The target was a bacterial phosphoribosylglycinamide formyltransferase, possibly a single domain of it.

Target sequence: MSIRTDIKTILAENDMSITNLAKLMTEASGKYYSQSNISQKLMRGTLKFEEAKLIGTLLGYELKYIRTKSYLN

Starting antibody Fv, numbered sequentially along each chain: VH: QVQLQQSGPRLVRPSQTLSLTCAISGDSVSSRYVFWSWIRQSPSRGLEWLGRTYVGSPDLNYYAVSVKSRITVNPDTSRNQFTLQLNSVTPEDTALYYCARTSMGSGYGGGFAYWGQGTLVTVSS VL: QSALTQPASVSGSPGQSITISCTGTSSNIGGHYGVSWYQQHPDKAPKVLLYDVSKRASGVSSRFSGSKSGNTASLTISGLQAEDQADYHCSSGDSDGRVVFGGGTKLTVL

Every contact and outcome described here was inferred from predicted structures, and nothing was measured experimentally.

The first round combined heavy-chain Leu60→Thr with light-chain Tyr33→Phe and Ser95→Gly. Leu60 had rested on target Leu54, Tyr33 had met target Thr26 and hydrogen-bonded to the Gly30 backbone, and Ser95 had grazed that glycine. The variant matched the starting design in silico and was not kept. Thr60 touched target Ala28, while Phe33, lacking a hydroxyl, kept only the Thr26 contact. Gains and losses elsewhere may have cancelled out.

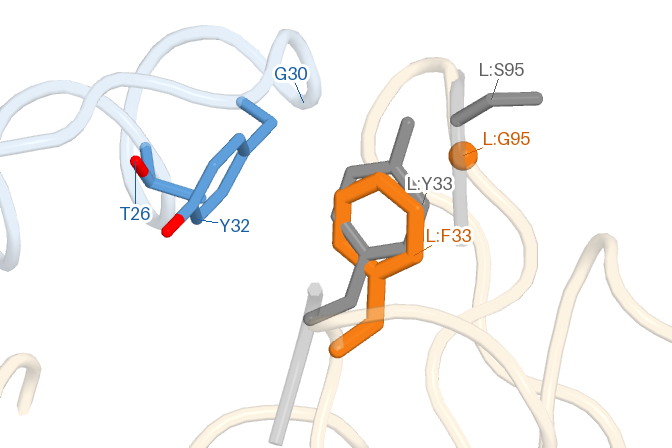
Light-chain Tyr33→Phe and Ser95→Gly, with old side chains gray, new ones orange, and target Thr26, Gly30 and Tyr32 blue. In every panel, a dashed line is a polar contact in that particular model; the discussion ignores those that don't recur across predictions.

Round two tried heavy-chain Tyr108→His, where the tyrosine lay against target Thr26, and light-chain Ser95→Asp, beside target Gly30. The computed result was again a draw, so the starting sequence remained the working design. His108 only brushed target Thr26 and Glu27, and Asp95 stayed peripheral, suggesting that the tyrosine contributed little in this setting.

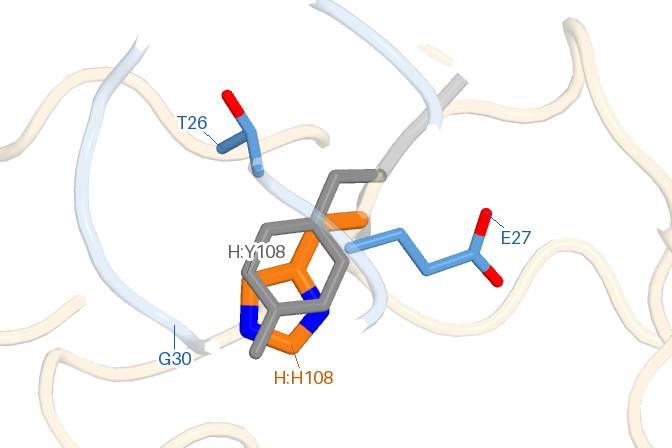
Heavy-chain Tyr108→His beside target Thr26, Glu27 and Gly30.

Heavy-chain Tyr54→Leu and Ser57→Leu came next. Tyr54 had leaned on target Leu58 and hydrogen-bonded to its backbone, whereas Ser57 scarcely reached target Thr57. This pair underperformed in silico, and the antibody could not be placed reliably. Losing the ring and its hydroxyl was a plausible cause, though the replacements were not separated.

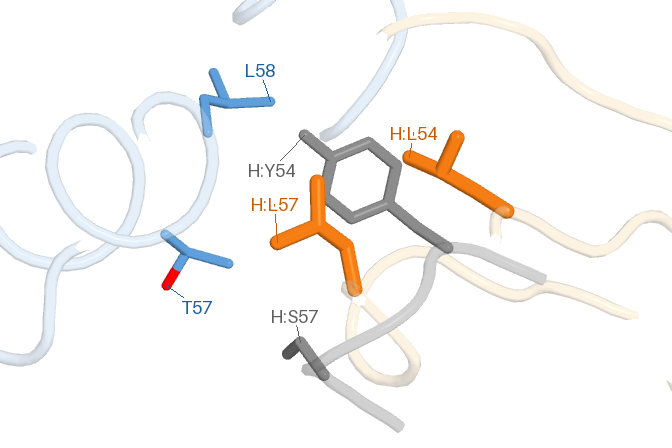
Heavy-chain Tyr54→Leu and Ser57→Leu with target Thr57 and Leu58.

In round four, heavy-chain Arg32→His altered a residue lying against target Gly60, and light-chain Ser95→His revisited the edge near target Gly30. The prediction was essentially unchanged, and neither was kept. His32 skimmed target Thr57, Leu58 and Gly60, and His95 remained marginal. Light-chain position 95 seemed too peripheral for its chemistry to matter much.

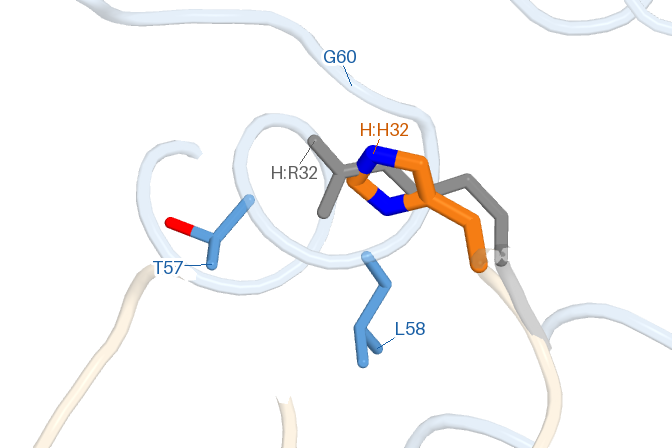
Heavy-chain Arg32→His near target Thr57, Leu58 and Gly60.

Round five paired heavy-chain Tyr54→Trp and Tyr108→Leu, replacing the rings that contacted target Leu58 and Thr26, respectively. The variant outperformed the start in silico and became the working design. Trp54 gave up the backbone hydrogen bond but spread across target Ala28, Leu54, Thr57 and Leu58, while heavy-chain Tyr33 now bonded to the Leu58 backbone. Leu108 settled against target Glu27. The broad indole probably suited this largely nonpolar helical surface, although either replacement could have contributed.

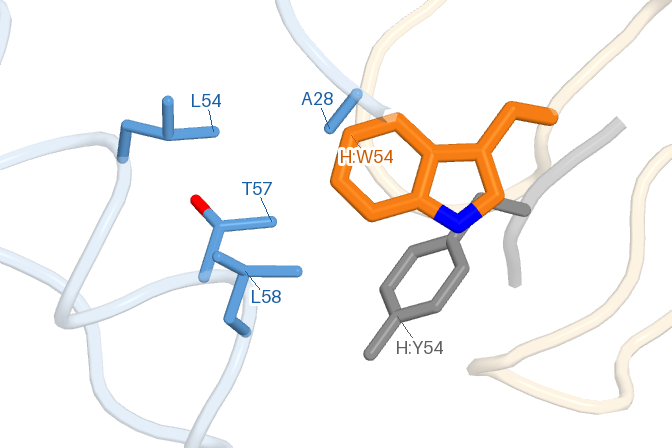
Heavy-chain Tyr54→Trp with target Ala28, Leu54, Thr57 and Leu58.

Heavy-chain Trp54→Phe then shrank the ring on that patch, together with Gly107→Ser at a residue whose backbone bonded to target Glu27. The combination underperformed the working design in silico. Ser107 still bonded to Glu27, but Phe54 reached only target Thr57 and Leu58, and heavy-chain Tyr33 lost its hydrogen bond. Reduced coverage of the patch may have been part of the cost.

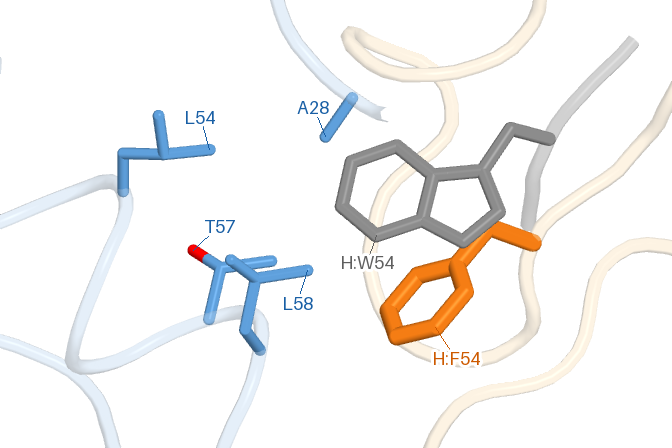
Heavy-chain Trp54→Phe against target Ala28, Leu54, Thr57 and Leu58.

Round seven made heavy-chain Gly107→Ser and Leu108→Tyr, changing neighbours that both engaged target Glu27. In silico it underperformed by a wide margin and gave no dependable binding geometry. Glycine permits backbone angles that other residues disfavor, and this CDR-H3 loop may have needed that freedom.

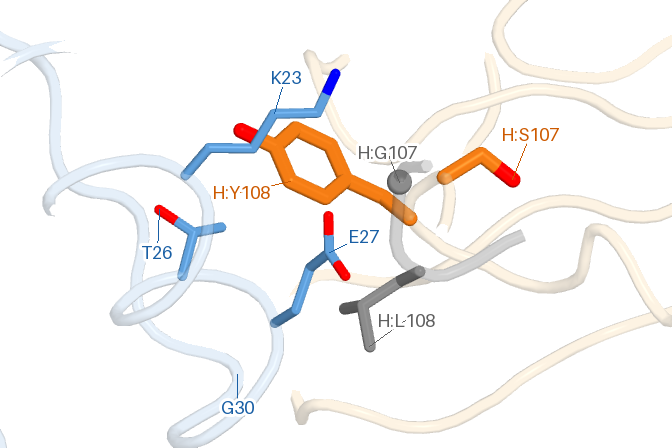
Heavy-chain Gly107→Ser and Leu108→Tyr laid onto the earlier design's pose, with target Lys23, Thr26, Glu27 and Gly30.

The eighth round introduced heavy-chain Arg32→Thr and Arg52→His. Arg32 had touched target Leu58 and bonded to its backbone, and Arg52 had bonded to the backbone of target Glu27 and Ala28. The variant underperformed severely in silico, leaving its placement uncertain. Arginine offers hydrogen-bond donors on a long arm, and the shorter residues probably could not reach the same carbonyls.

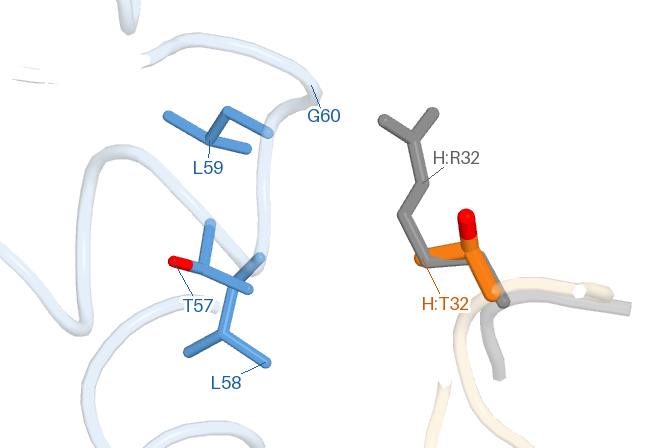
Heavy-chain Arg32→Thr near target Thr57, Leu58, Leu59 and Gly60.

Round nine tested heavy-chain Leu108→Tyr alone, removing the leucine that sat on target Glu27. This reversion underperformed in silico. Tyr108 contacted target Thr26, Glu27 and Gly30, but heavy-chain Trp54 lost target Ala28, and heavy-chain Arg32 and Tyr33 no longer packed against target Leu58. The larger ring apparently gained local contact at the expense of the neighbouring patch. The milder loss than in round seven also implicated Ser107 there.

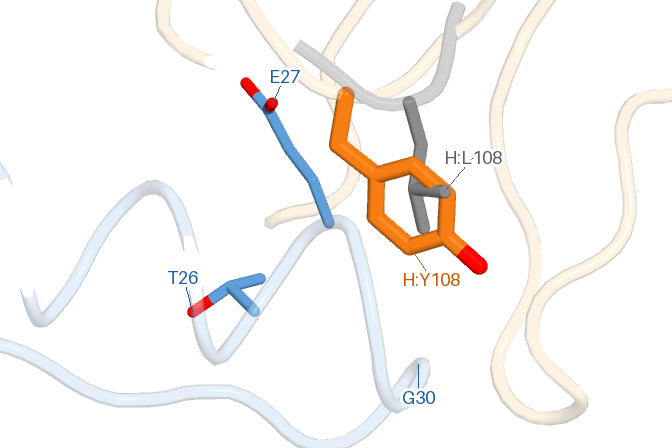
Heavy-chain Leu108→Tyr beside target Thr26, Glu27 and Gly30.

Heavy-chain Trp54→Tyr, Gly107→Ser and Leu108→Tyr followed, changing the ring over target Leu58 and the pair at target Glu27. The result underperformed heavily in silico, with no trustworthy pose. This sequence was simply the starting design plus Ser107, which strengthened the case that the loop preferred glycine.

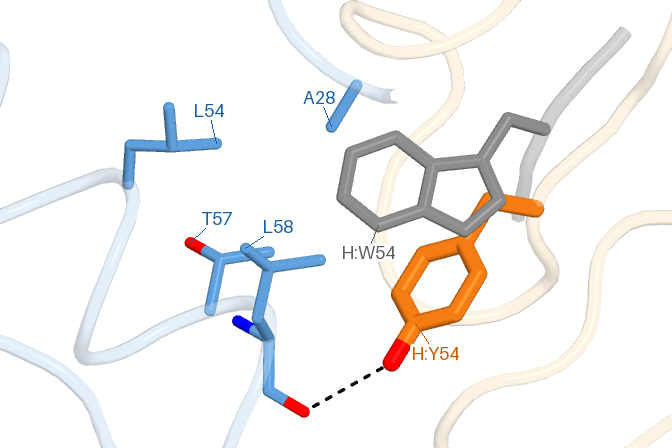
Heavy-chain Trp54→Tyr with target Ala28, Leu54, Thr57 and Leu58.

Round eleven combined heavy-chain Leu60→Ile, Ser103→Gly and Gly107→Ala. Leu60 had by now come to rest on target Ser29, Ser103 grazed target Glu27, and Gly107 bonded to that glutamate. The variant greatly underperformed in silico and yielded no reliable contacts to interpret. Removing Gly107 was again a suspect, though the other replacements could not be cleared.

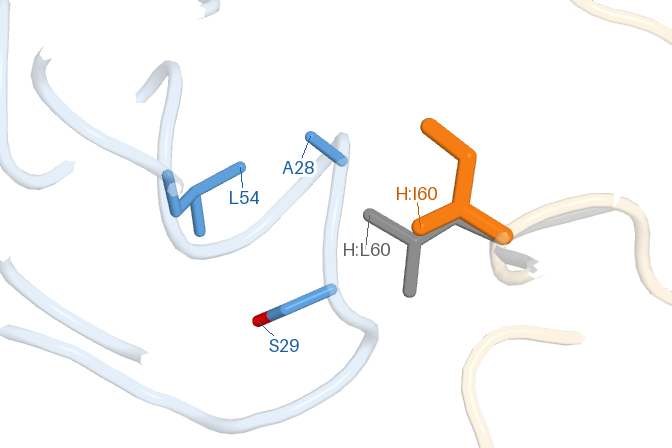
Heavy-chain Leu60→Ile laid onto the earlier design's pose, with target Ala28, Ser29 and Leu54.

In round twelve, heavy-chain Phe35→Val and Trp54→Tyr trimmed the side chains on target Glu27 and the Leu58 patch, respectively. Together they underperformed in silico. Neither new residue held a consistent contact, and heavy-chain Met104 came away from target Leu24. Added contacts from heavy-chain Leu60 and Tyr62 apparently did not make up for the lost aromatic surface.

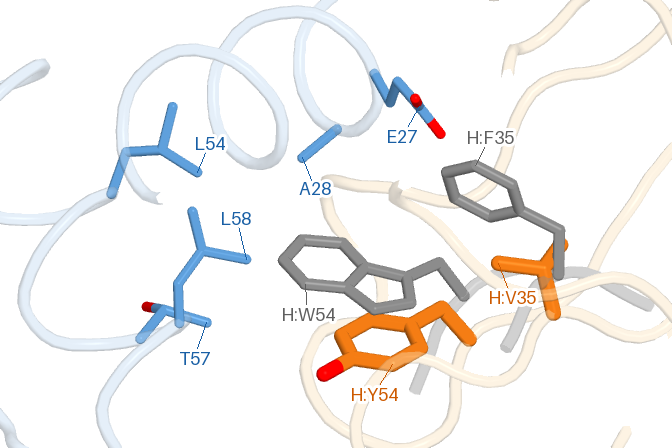
Heavy-chain Phe35→Val and Trp54→Tyr with target Glu27, Ala28, Leu54, Thr57 and Leu58.

Round thirteen brought heavy-chain Phe35→Leu, Leu108→Tyr and Gly111→Val. Phe35 and Leu108 had both lain against target Glu27, while Gly111 had no regular partner on the target. The trio outperformed the working design in silico and was carried forward. Tyr108 now lay across target Lys23, Thr26 and Tyr32, Leu35 only grazed Glu27, and Val111 made no lasting contact. The hydrogen bond from heavy-chain Gly107 disappeared, as did a salt bridge between light-chain Asp52 and target Lys23. Since Tyr108 alone had been unfavorable, its companions may have reshaped the loop to seat the ring differently, but the contacts did not fully explain the gain.

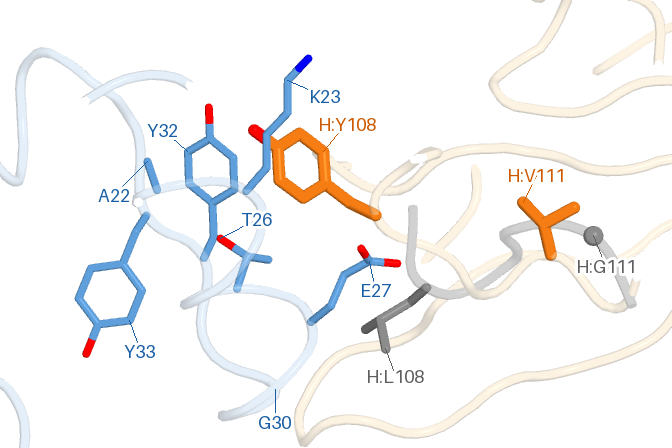
Heavy-chain Leu108→Tyr and Gly111→Val among target residues including Lys23, Thr26, Glu27 and Tyr32.

Light-chain His32→Glu was then tried by itself, at a histidine resting on target Tyr32. It underperformed sharply in silico. Glu32 hardly reached the tyrosine, and new contacts elsewhere did not compensate. A flat imidazole probably suited that aromatic ring much better than a carboxylate, which is costly to withdraw from water.

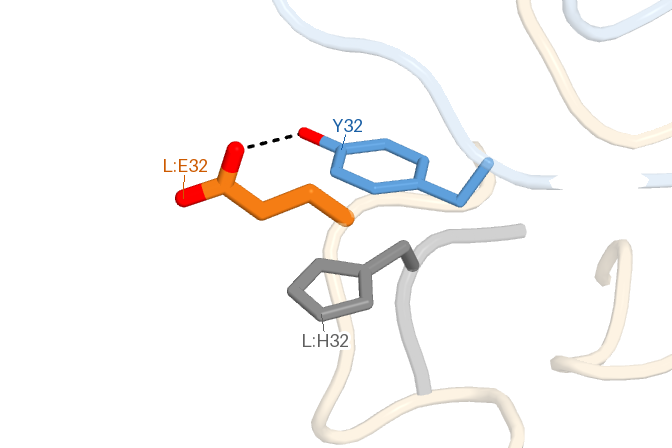
Light-chain His32→Glu next to target Tyr32.

Round fifteen made the single replacement heavy-chain Gly56→Tyr, where the glycine had only brushed target Thr57. It outperformed the working design in silico and was retained. Tyr56 packed against Thr57, and heavy-chain Arg32 gained a hydrogen bond to that residue's backbone, although heavy-chain Met104 lost target Leu24. The ring likely filled unused space at the rim of the interface.

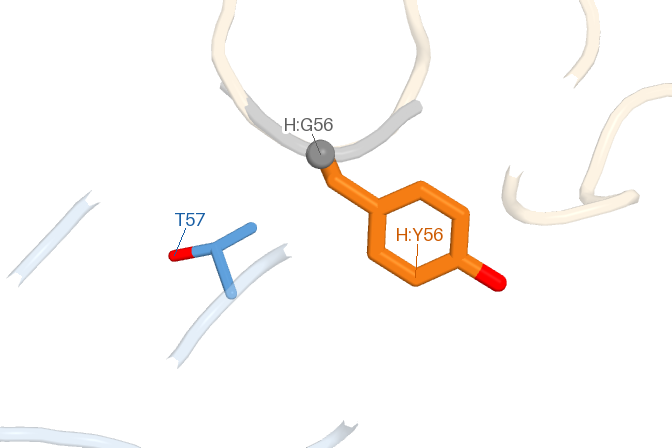
Heavy-chain Gly56→Tyr next to target Thr57.

Heavy-chain Leu60→His and Gly105→Leu made up round sixteen. Leu60 had touched target Ser29, and the Gly105 backbone had bonded to target Glu27. Outperforming its parent in silico, this variant became the working design. His60 spanned target Ala28 and Ser29, and Leu105 met target Leu24. Heavy-chain Gly109 picked up a backbone bond to Glu27, and light-chain Tyr33 closed onto target Thr26 and Tyr32. Adding nonpolar contact while keeping the glutamate paired was a plausible benefit, though neither replacement was isolated.

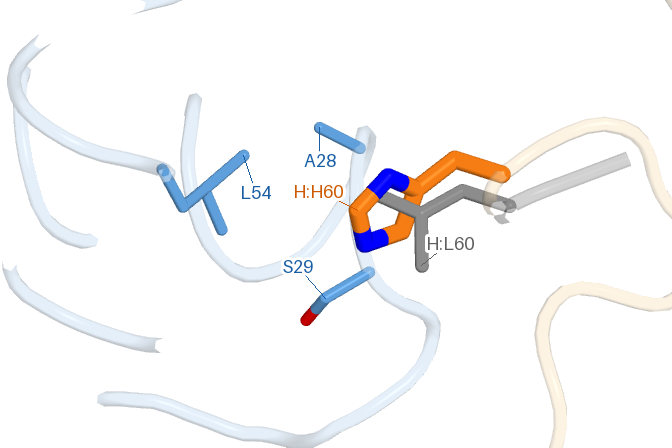
Heavy-chain Leu60→His with target Ala28, Ser29 and Leu54.

Round seventeen combined heavy-chain Leu105→Asp and light-chain His32→Trp, whose old side chains contacted target Leu24 and Tyr32, respectively. The pair underperformed in silico and was dropped. Asp105 made little contact with Leu24, as might be expected of a charge facing a hydrocarbon. Trp32 covered target Thr26 and Tyr32, but light-chain Tyr33 lost both, so the indole may merely have displaced its neighbour.

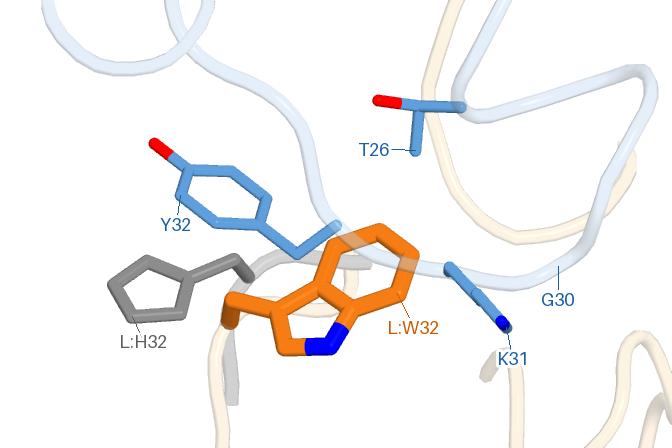
Light-chain His32→Trp with target Thr26, Gly30, Lys31 and Tyr32.

The best design was the one from round sixteen, which far outperformed the start in silico and had a confidently predicted interface. It carried heavy-chain Phe35→Leu, Tyr54→Trp, Gly56→Tyr, Leu60→His, Gly105→Leu and Gly111→Val, with position 108 back at tyrosine and the light chain unchanged.

Its sequence was: VH: QVQLQQSGPRLVRPSQTLSLTCAISGDSVSSRYVLWSWIRQSPSRGLEWLGRTWVYSPDHNYYAVSVKSRITVNPDTSRNQFTLQLNSVTPEDTALYYCARTSMLSGYGGVFAYWGQGTLVTVSS VL: QSALTQPASVSGSPGQSITISCTGTSSNIGGHYGVSWYQQHPDKAPKVLLYDVSKRASGVSSRFSGSKSGNTASLTISGLQAEDQADYHCSSGDSDGRVVFGGGTKLTVL

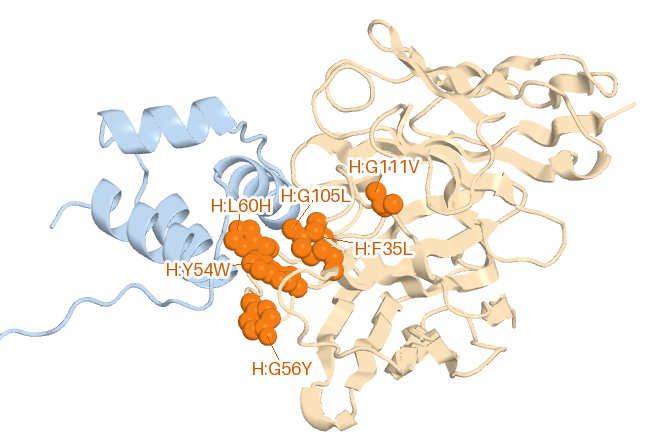
The whole final complex, with the target pale blue, the binder pale orange and side chains that differ from the start as orange spheres.

Overall, the predictions favored broad nonpolar coverage of the target's helices. Heavy-chain Trp54 covered target Ala28, Leu54, Thr57 and Leu58 more fully than smaller rings, and Tyr56 helped beside it. Heavy-chain Tyr33, Met104 and Leu105 gathered around target Leu24. Rings also suited the surface around target Thr26 and Tyr32, supplied by light-chain His32 and Tyr33 and by heavy-chain Tyr108, which came out ahead of leucine only alongside Leu35 and Val111.

The favored polar contacts mostly involved backbone atoms. Heavy-chain Arg32, Tyr33, Arg52 and Tyr62 bonded to the target's main chain, while the backbones of heavy-chain Gly109 and Gly110 held target Glu27. The predictions argued most directly against glutamate at light-chain position 32 and serine in place of heavy-chain Gly107. With less certainty, because the replacements came in groups, they also discouraged shrinking heavy-chain Trp54, shortening heavy-chain Arg32 and Arg52, or pointing an acidic side chain at target Leu24.